Researcher: Let's begin with the surface to be covered. The target is a DUF2642 domain-containing protein from Paenibacillus, and the binder, a nanobody, lies across a face built mostly of strands, with a few loop residues at its edge. What does that face offer?
Target sequence: MNSNQMFNYNVNQPFPHPPTSHHVVVHPVDPYVVETLKSMIGKYVVLETTRGRIDGCVVDSKPDHVILDVYGKKFFVRISEIVWIMPN
Starting binder sequence: QVQLQESGGGLVQAGGSLRLSCAASGSTVRIISEGWYRQAPGKEREFVAGIYSNGRTYYADSVKGRFTISRDNDTVYLQMNSLKPEDTAVYYCAATVVVSGGEYDFYDYWGQGTQVTVSS

Modeller: It offers a mixture. Ile41, Val59, Ile67 and Phe76 are greasy, Tyr44 and Tyr71 are aromatic, Gly42 leaves its backbone open, and Lys43, Lys62, Lys74, Asp60 and Asp69 carry charge. All three binder loops reach it. The structures are computed models, and the effects on binding are computed predictions too, not measurements. Numbering simply counts along each chain, not by an antibody scheme.

Researcher: The first round pairs Y58I in CDR2 with V98L in CDR3. The binder's Tyr58 lies against the target's Tyr71, and its Val98 against Ile41. Is the interaction with the target likely to be reinforced by Y58I/V98L?

Modeller: No, it is likely undermined, by a plain margin, so the starting design remains the template. The model settles on no reliable arrangement, leaving no new contacts to read. One plausible reason is that isoleucine cannot replace the aromatic contact between Tyr58 and Tyr71, though the pair is not separated.

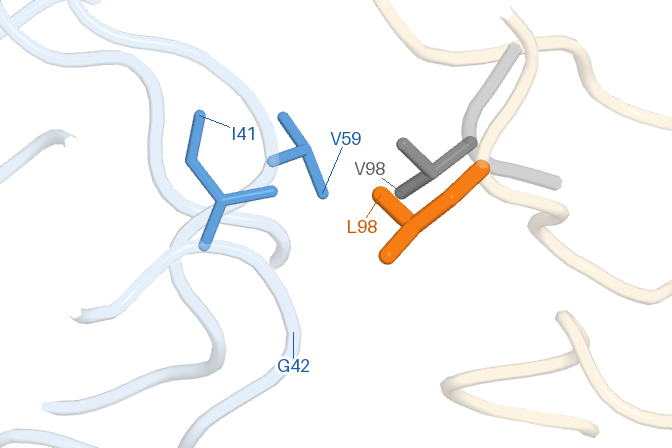
Close-up of V98L, with the old side chain in gray, the new one in orange and the target's Ile41, Gly42 and Val59 in blue. Each close-up shows one of several predicted models, with close polar atoms joined by dashes; the description keeps to bonds found in a majority of the models.

Researcher: Next come S33L in CDR1, Y52H in CDR2 and D108T in CDR3. Ser33 hydrogen-bonds to the target's Asp69. Tyr52 touches Tyr44, Cys57 and Asp69, and its side chain hydrogen-bonds to the backbone of Asp69 and Tyr71. Asp108 forms a salt bridge with Lys74. Will S33L/Y52H/D108T let the binder engage the target more strongly?

Modeller: No, less strongly, according to the prediction, and the template stays put. The modelled pose is too uncertain to interpret. The replacements do remove chemistry that suited the site: leucine cannot hydrogen-bond to Asp69 through its side chain, and threonine has no charge to offer Lys74. Either loss could contribute.

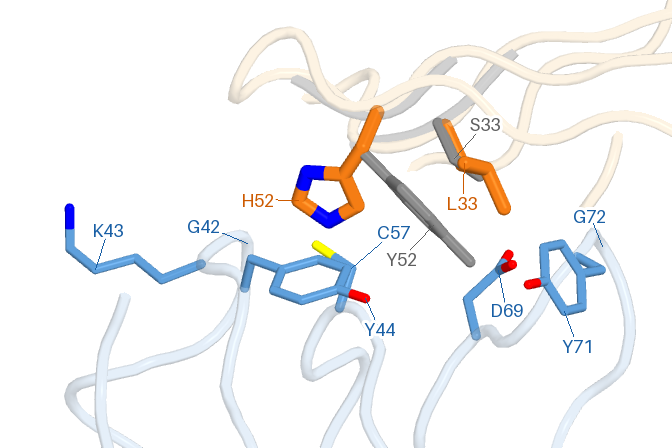
Close-up of Y52H and S33L, laid onto the earlier design's pose, with the target's Gly42, Lys43, Tyr44, Cys57, Asp69, Tyr71 and Gly72.

Researcher: The third round keeps the starting template and brings Y52V and R56Y in CDR2 with F106Y in CDR3. Tyr52 has the contacts just described, Arg56 lies against the target's Tyr44, and Phe106 covers Val59, Ile67 and Lys74. Is this binder improved by Y52V/R56Y/F106Y?

Modeller: It appears so, and the predicted gain is large. This triple variant becomes the template. Val52 now touches Lys43, Tyr44 and Cys57, Tyr56 reaches Asn88 as well as Tyr44, and Tyr106 keeps all three of Phe106's contacts. The hydrogen bonds from Tyr52, and Ser33's to Asp69, disappear. An aromatic ring at 56 plausibly suits Tyr44 better than arginine, but the three replacements share the credit.

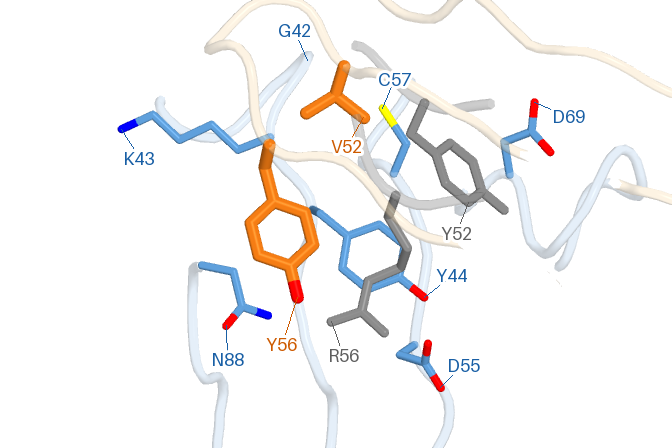
Close-up of Y52V and R56Y, with the target's Gly42, Lys43, Tyr44, Asp55, Cys57, Asp69 and Asn88.

Researcher: On that template, S53E in CDR2 joins E103D in CDR3. Ser53 hydrogen-bonds to Gly42 of the target through both its backbone and its side chain, while Glu103 has no lasting contact. Would S53E/E103D strengthen how the binder grips the target?

Modeller: Yes, it is predicted to strengthen binding, and the pair is carried forward. Glu53 keeps the backbone-to-backbone bond and rests its longer side chain against Gly42. Asp103 only grazes Lys62. Elsewhere, Arg30 regains a hydrogen bond to the backbone of Ile41, and Asp105 and Asp108 no longer sit close to the target's acidic Asp60 and Asp69. Less repulsion between like charges may help, though neither replacement is isolated.

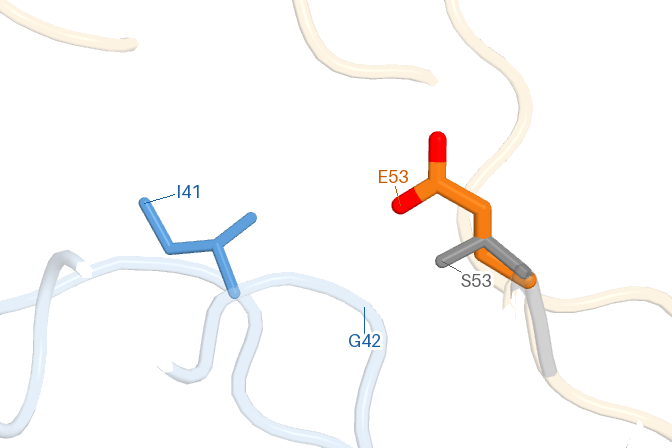
Close-up of S53E, with the target's Ile41 and Gly42.

Researcher: Now I32Q in CDR1, N54M in CDR2 and Y104F in CDR3. Ile32 lies against the target's Ile41, Gly42 and Val59. Asn54 touches Lys43, and its side chain hydrogen-bonds to the backbone of Asn88. Tyr104 rests on Ile41. Assume I32Q/N54M/Y104F were introduced. Is binding to the target predicted to drop?

Modeller: Yes, it is predicted to drop, and heavily. The template is unchanged, and the variant gives no dependable pose. Glutamine puts a polar group where Ile32 met greasy neighbours, and methionine cannot make Asn54's side-chain hydrogen bond. Both are reasonable suspects, neither proven.

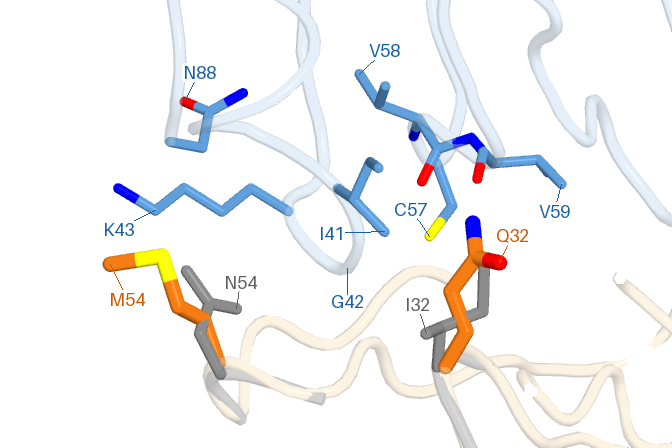
Close-up of I32Q and N54M, laid onto the earlier design's pose, with the target's Ile41, Gly42, Lys43, Cys57, Val58, Val59 and Asn88.

Researcher: Two CDR3 residues change next, T96V and Y104Q. Thr96 sits against the target's Val59, and Tyr104 against Ile41. Is the interaction with the target likely to be reinforced by T96V/Y104Q?

Modeller: No, it is likely left as is, so the template stays. Val96 keeps Val59 and adds Asp69, whereas Gln104 has no lasting contact. Asn54 also loses its touch on Lys43. Position 104 may therefore matter little, although a small gain at 96 could be hiding a small loss there.

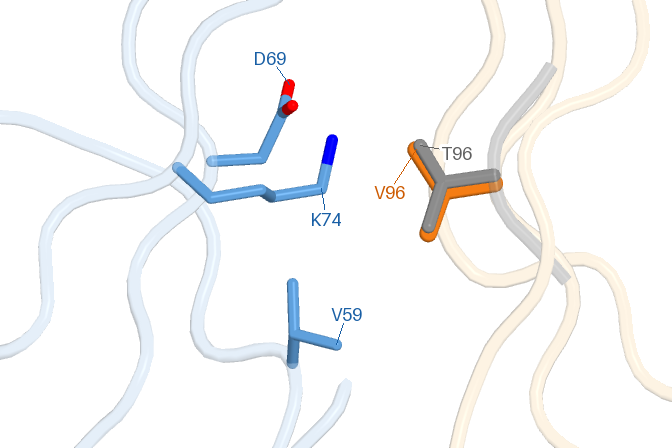
Close-up of T96V, with the target's Val59, Asp69 and Lys74.

Researcher: The next round has V52Y and N54D in CDR2 with S100R in CDR3. Val52 touches the target's Lys43, Tyr44 and Cys57. Asn54 touches Lys43 and hydrogen-bonds to the backbone of Asn88, and Ser100 has no steady contact. Will V52Y/N54D/S100R let the binder engage the target more strongly?

Modeller: No, about as strongly, by the prediction, and the template holds. Tyr52 recovers a side-chain hydrogen bond to the backbone of Asp69 and touches Tyr44, Gly56 and Cys57. Asp54 keeps Lys43 and bonds to the backbones of Gly42 and Tyr44. Arg100 still reaches nothing. Meanwhile Ile32 loses Ile41 and Ser33 loses Cys57, so gains and losses may roughly cancel.

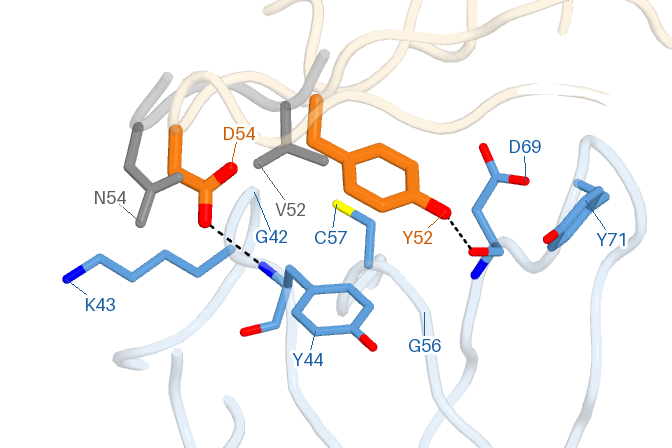
Close-up of V52Y and N54D, with the target's Gly42, Lys43, Tyr44, Gly56, Cys57, Asp69 and Tyr71.

Researcher: Here E34M in CDR1 comes with E53S in CDR2, which restores the original serine. Glu34 makes no steady contact, while Glu53 bonds backbone-to-backbone with the target's Gly42 and lies against it. Is this binder improved by E34M/E53S?

Modeller: It appears not; predicted binding worsens plainly, and the template keeps Glu34 and Glu53. Ser53 retains the backbone bond and adds one from its side chain, but no longer covers Gly42. Met34 touches nothing. Nearby, Arg30 loses its bond to the backbone of Ile41. The shorter serine may support this edge less well, but a contribution from Met34 cannot be excluded.

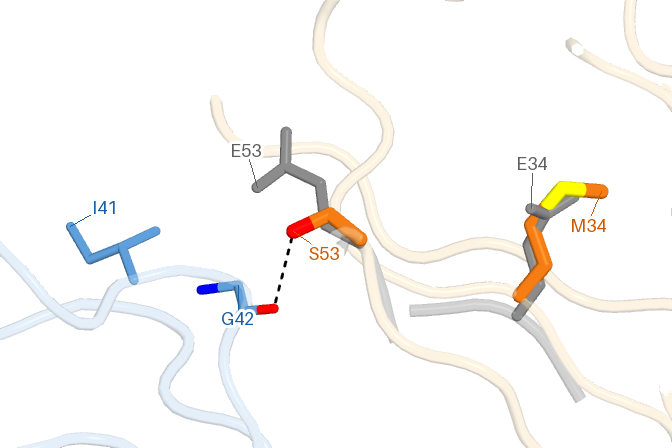
Close-up of E53S and E34M, with the target's Ile41 and Gly42.

Researcher: Position 58 returns with Y58K in CDR2, alongside T96I in CDR3. Tyr58 now touches both Tyr44 and Tyr71 of the target, and Thr96 touches Val59. Would Y58K/T96I strengthen how the binder grips the target?

Modeller: No, it is predicted to weaken the grip, and by a lot. The template survives. No trustworthy placement emerges for the new side chains. Lysine swaps an aromatic ring for a flexible charged chain beside two target tyrosines, which is a likely handicap, but T96I may share the blame.

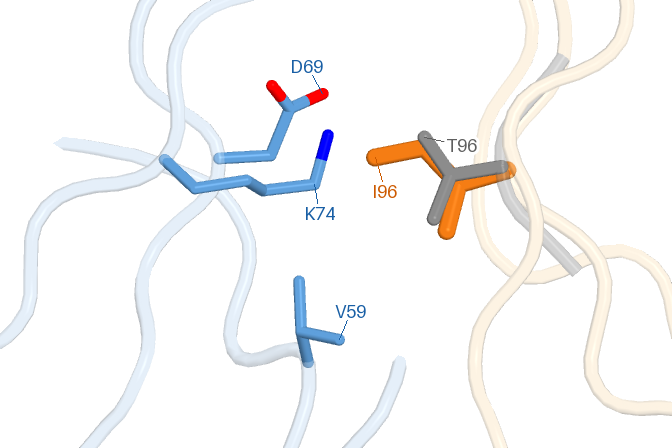
Close-up of T96I, laid onto the earlier design's pose, with the target's Val59, Asp69 and Lys74.

Researcher: Two aromatic positions change together: Y56R in CDR2, which brings back the original arginine, and Y106W in CDR3. Tyr56 touches the target's Tyr44 and Asn88; Tyr106 covers Val59, Ile67 and Lys74. Assume Y56R/Y106W were introduced. Is binding to the target predicted to drop?

Modeller: Yes, it is predicted to drop sharply, so both tyrosines stay in the template. Arg56 still touches Tyr44 and Asn88, but Trp106 loses Ile67. Asn54 also loses its bond to the backbone of Asn88. The larger tryptophan may fit less well over this patch. The contacts alone hardly account for so large a fall.

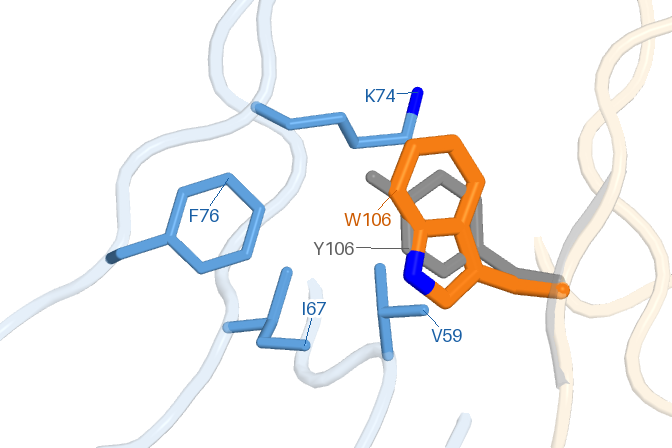
Close-up of Y106W, with the target's Val59, Ile67, Lys74 and Phe76.

Researcher: Then I32N in CDR1 and V52S in CDR2. Ile32 lies against the target's Ile41, Gly42 and Val59, and Val52 against Lys43, Tyr44 and Cys57. Is the interaction with the target likely to be reinforced by I32N/V52S?

Modeller: No, it is likely undermined, and severely. The template does not move, and the model offers no firm pose. Both replacements exchange a greasy side chain for a polar one, which plausibly costs favourable contact with Ile41 and Val59 in particular. How the damage divides between them is unknown.

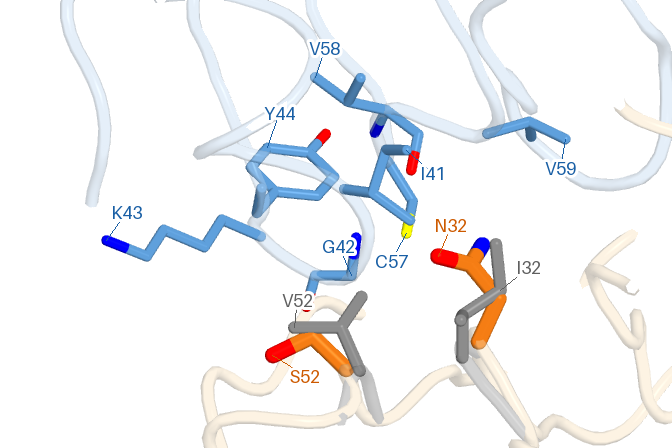
Close-up of V52S and I32N, laid onto the earlier design's pose, with the target's Ile41, Gly42, Lys43, Tyr44, Cys57, Val58 and Val59.

Researcher: Suppose position 32 takes an aromatic residue instead: I32Y in CDR1, with Y58F in CDR2 and Y104R in CDR3. Ile32 has the same three neighbours, Tyr58 touches the target's Tyr44 and Tyr71, and Tyr104 touches Ile41. Will I32Y/Y58F/Y104R let the binder engage the target more strongly?

Modeller: No, far less strongly, on this prediction, and the template remains. Again the pose is unsettled. Tyrosine is bulkier than isoleucine and may not fit the space beside Ile41 and Val59. Y58F removes only a hydroxyl, and Y104R adds a charge, so this round cannot assign the fault.

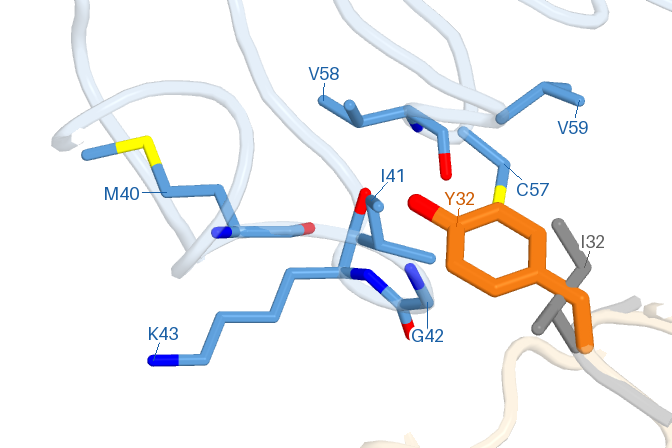
Close-up of I32Y, laid onto the earlier design's pose, with the target's Met40, Ile41, Gly42, Lys43, Cys57, Val58 and Val59.

Researcher: What about trimming CDR2 with V52A while placing Y104L in CDR3? Val52 touches the target's Lys43, Tyr44 and Cys57, and Tyr104 touches Ile41. Is this binder improved by V52A/Y104L?

Modeller: It appears so, with a plain predicted gain, and the pair enters the template. Ala52 only skims Gly42, Lys43, Tyr44 and Cys57, and Leu104 has no lasting contact. The gains lie elsewhere: Ser33 hydrogen-bonds to Asp69, the framework's Tyr37 bonds to the backbone of Tyr71, and Tyr58 adds Cys57. A smaller residue at 52 may let its neighbours settle closer.

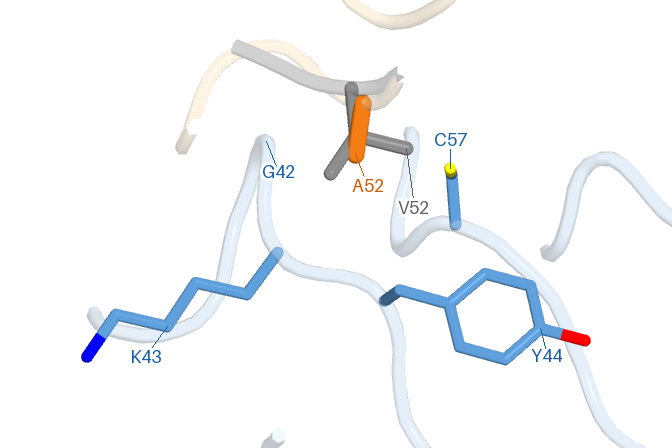
Close-up of V52A, with the target's Gly42, Lys43, Tyr44 and Cys57.

Researcher: On this newer template, E53S in CDR2 appears again, now with Y106F in CDR3. Glu53 bonds to the backbone of the target's Gly42 and lies against it, and Tyr106 covers Val59, Ile67, Lys74 and Phe76. Would E53S/Y106F strengthen how the binder grips the target?

Modeller: No, it is predicted to weaken the grip greatly, and the template stands. Phe106 keeps all four neighbours, and Ser53 again trades its cover of Gly42 for a side-chain hydrogen bond. Tyr37 and Asn54 lose their bonds to the backbones of Tyr71 and Asn88, and Thr96 leaves Val59. Losing the tyrosine's polar hydroxyl may matter, but the contacts at 106 don't show why.

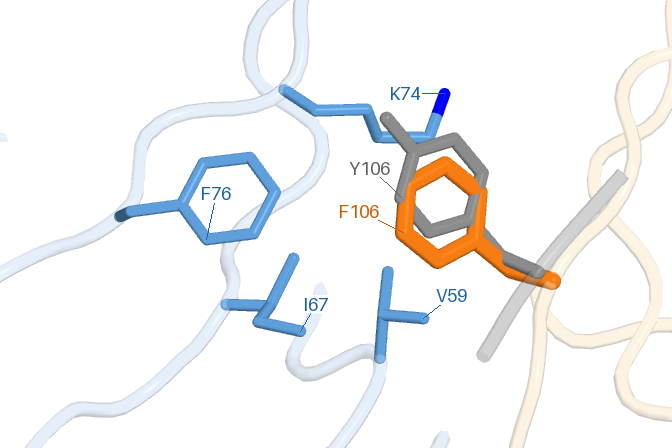
Close-up of Y106F, with the target's Val59, Ile67, Lys74 and Phe76.

Researcher: Now S33R in CDR1 with Y56P in CDR2. Ser33 touches the target's Cys57 and hydrogen-bonds to Asp69; Tyr56 touches Tyr44 and Asn88. Assume S33R/Y56P were introduced. Is binding to the target predicted to drop?

Modeller: Yes, it is predicted to drop by a wide margin, leaving the template alone. The binding pose cannot be read with confidence. Arginine's charge might seem to suit Asp69, but its bulk may not fit where serine did, and proline removes the aromatic ring facing Tyr44. The two effects remain tangled.

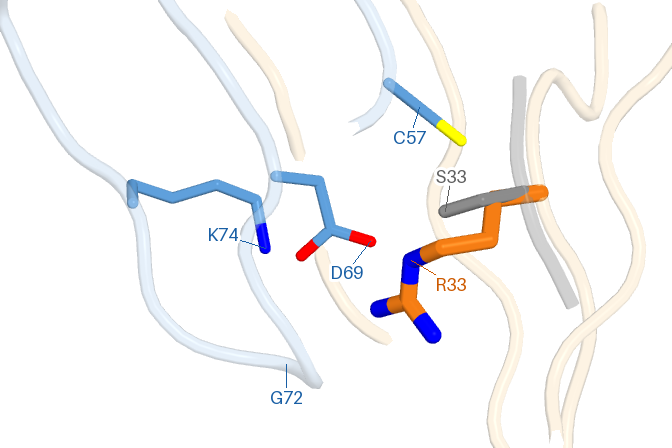
Close-up of S33R, laid onto the earlier design's pose, with the target's Cys57, Asp69, Gly72 and Lys74.

Researcher: CDR2 alone changes next, through N54K and Y56F. Asn54 bonds backbone-to-backbone with the target's Gly42, touches Lys43 and bonds through its side chain to the backbone of Asn88. Tyr56 touches Tyr44 and Asn88. Is the interaction with the target likely to be reinforced by N54K/Y56F?

Modeller: Yes, it is likely reinforced, plainly, and both replacements join the template. Lys54 keeps the backbone bond and lies against Gly42 and Lys43, giving up the bond to Asn88. Phe56 keeps both of its neighbours. The long carbon chain of lysine may offset its positive charge near Lys43, while phenylalanine preserves the aromatic contact.

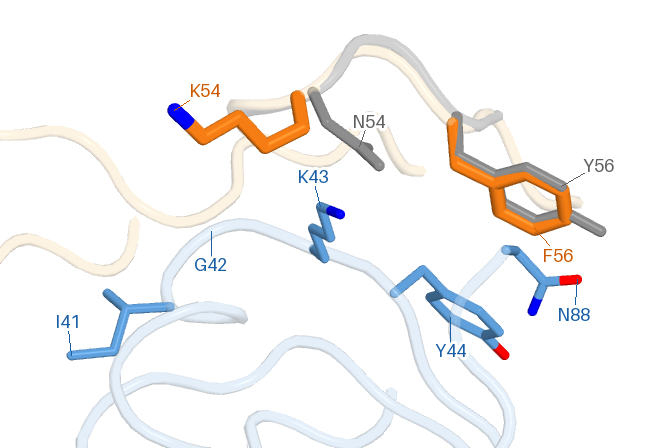
Close-up of N54K and Y56F, with the target's Ile41, Gly42, Lys43, Tyr44 and Asn88.

Researcher: And A52Y with K54D, both in CDR2? Ala52 only skims the target's Gly42, Lys43, Tyr44 and Cys57; Lys54 has the contacts just given. Will A52Y/K54D let the binder engage the target more strongly?

Modeller: No, less strongly, the prediction says, so Ala52 and Lys54 stay in the template. Tyr52 gains a hydrogen bond to the backbone of Asp69, and Asp54 one to the backbone of Tyr44. Yet Arg30 loses Ile41, Ser33 loses Cys57 and Tyr37 loses Tyr71. The bulk of Tyr52 may disturb its surroundings, outweighing the added bonds.

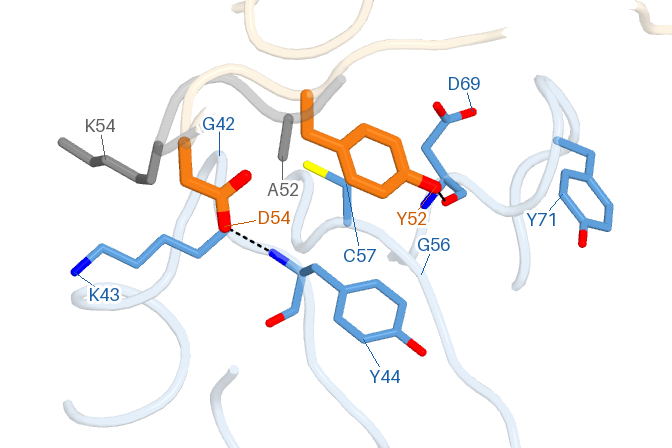
Close-up of A52Y and K54D, with the target's Gly42, Lys43, Tyr44, Gly56, Cys57, Asp69 and Tyr71.

Researcher: Consider S33D in CDR1 with Y58F in CDR2. Ser33 touches the target's Cys57 and hydrogen-bonds to Asp69, while Tyr58 touches Tyr44, Cys57 and Tyr71. Is this binder improved by S33D/Y58F?

Modeller: It appears not; predicted binding worsens severely, and the template is retained. No clear pose comes out. Asp33 would bring a negative charge towards Asp69, so repulsion is a likely factor. The share due to Y58F stays open.

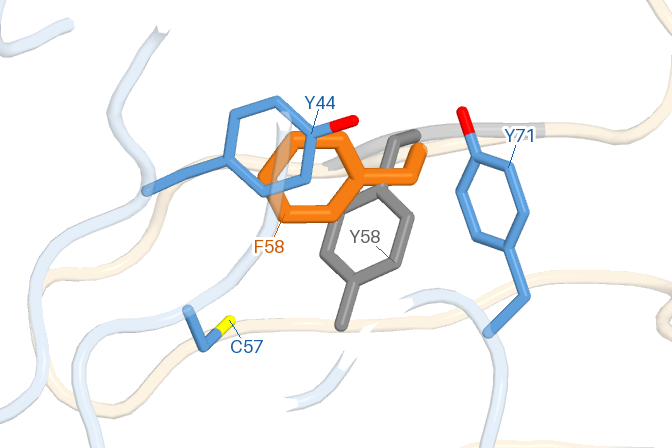
Close-up of Y58F, laid onto the earlier design's pose, with the target's Tyr44, Cys57 and Tyr71.

Researcher: Which design stands as the overall best?

Modeller: The template from the N54K/Y56F round. It differs from the start by Y52A, S53E, N54K, R56F, E103D, Y104L and F106Y, and its predicted binding is far better than the starting design's.
Best design: QVQLQESGGGLVQAGGSLRLSCAASGSTVRIISEGWYRQAPGKEREFVAGIAEKGFTYYADSVKGRFTISRDNDTVYLQMNSLKPEDTAVYYCAATVVVSGGDLDYYDYWGQGTQVTVSS

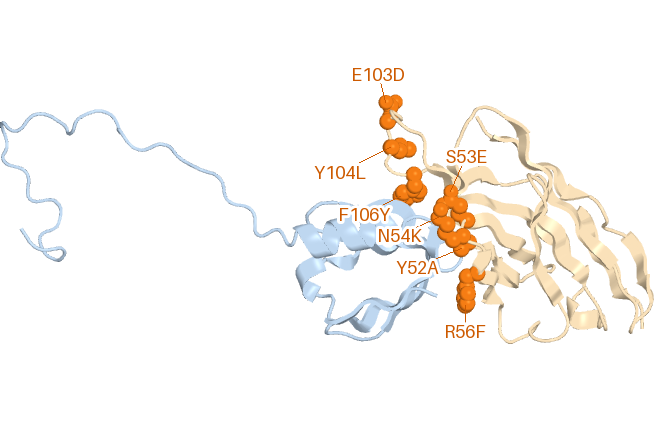
The whole complex, with the target in pale blue, the binder in pale orange and the side chains that differ from the start as orange spheres.

Researcher: So what does this target want from a binder?

Modeller: The predictions favor a greasy, medium-sized residue at 32, against Gly42 and Val59; glutamine, asparagine and tyrosine all accompany large losses. Position 33 favors a small polar serine near Asp69, not leucine, arginine or aspartate. Position 52 does best small and nonpolar, since tyrosine's extra hydrogen bonds never bring a gain. Glu53 and Lys54 suit the Gly42 and Lys43 edge, and an aromatic residue at 56 suits Tyr44.

Tyrosine is the safest choice at 58, beside Tyr44, Cys57 and Tyr71, and at 106, over Val59, Ile67 and Lys74. At 108, aspartate can pair with Lys74. Position 104 looks more tolerant, because its contact with Ile41 can vanish without a predicted loss.

What to avoid is polarity against the greasy patch, bulk at 33 or 52, and negative charge brought towards Asp69. Since every round combines replacements, these are leanings for each position, not separate proofs.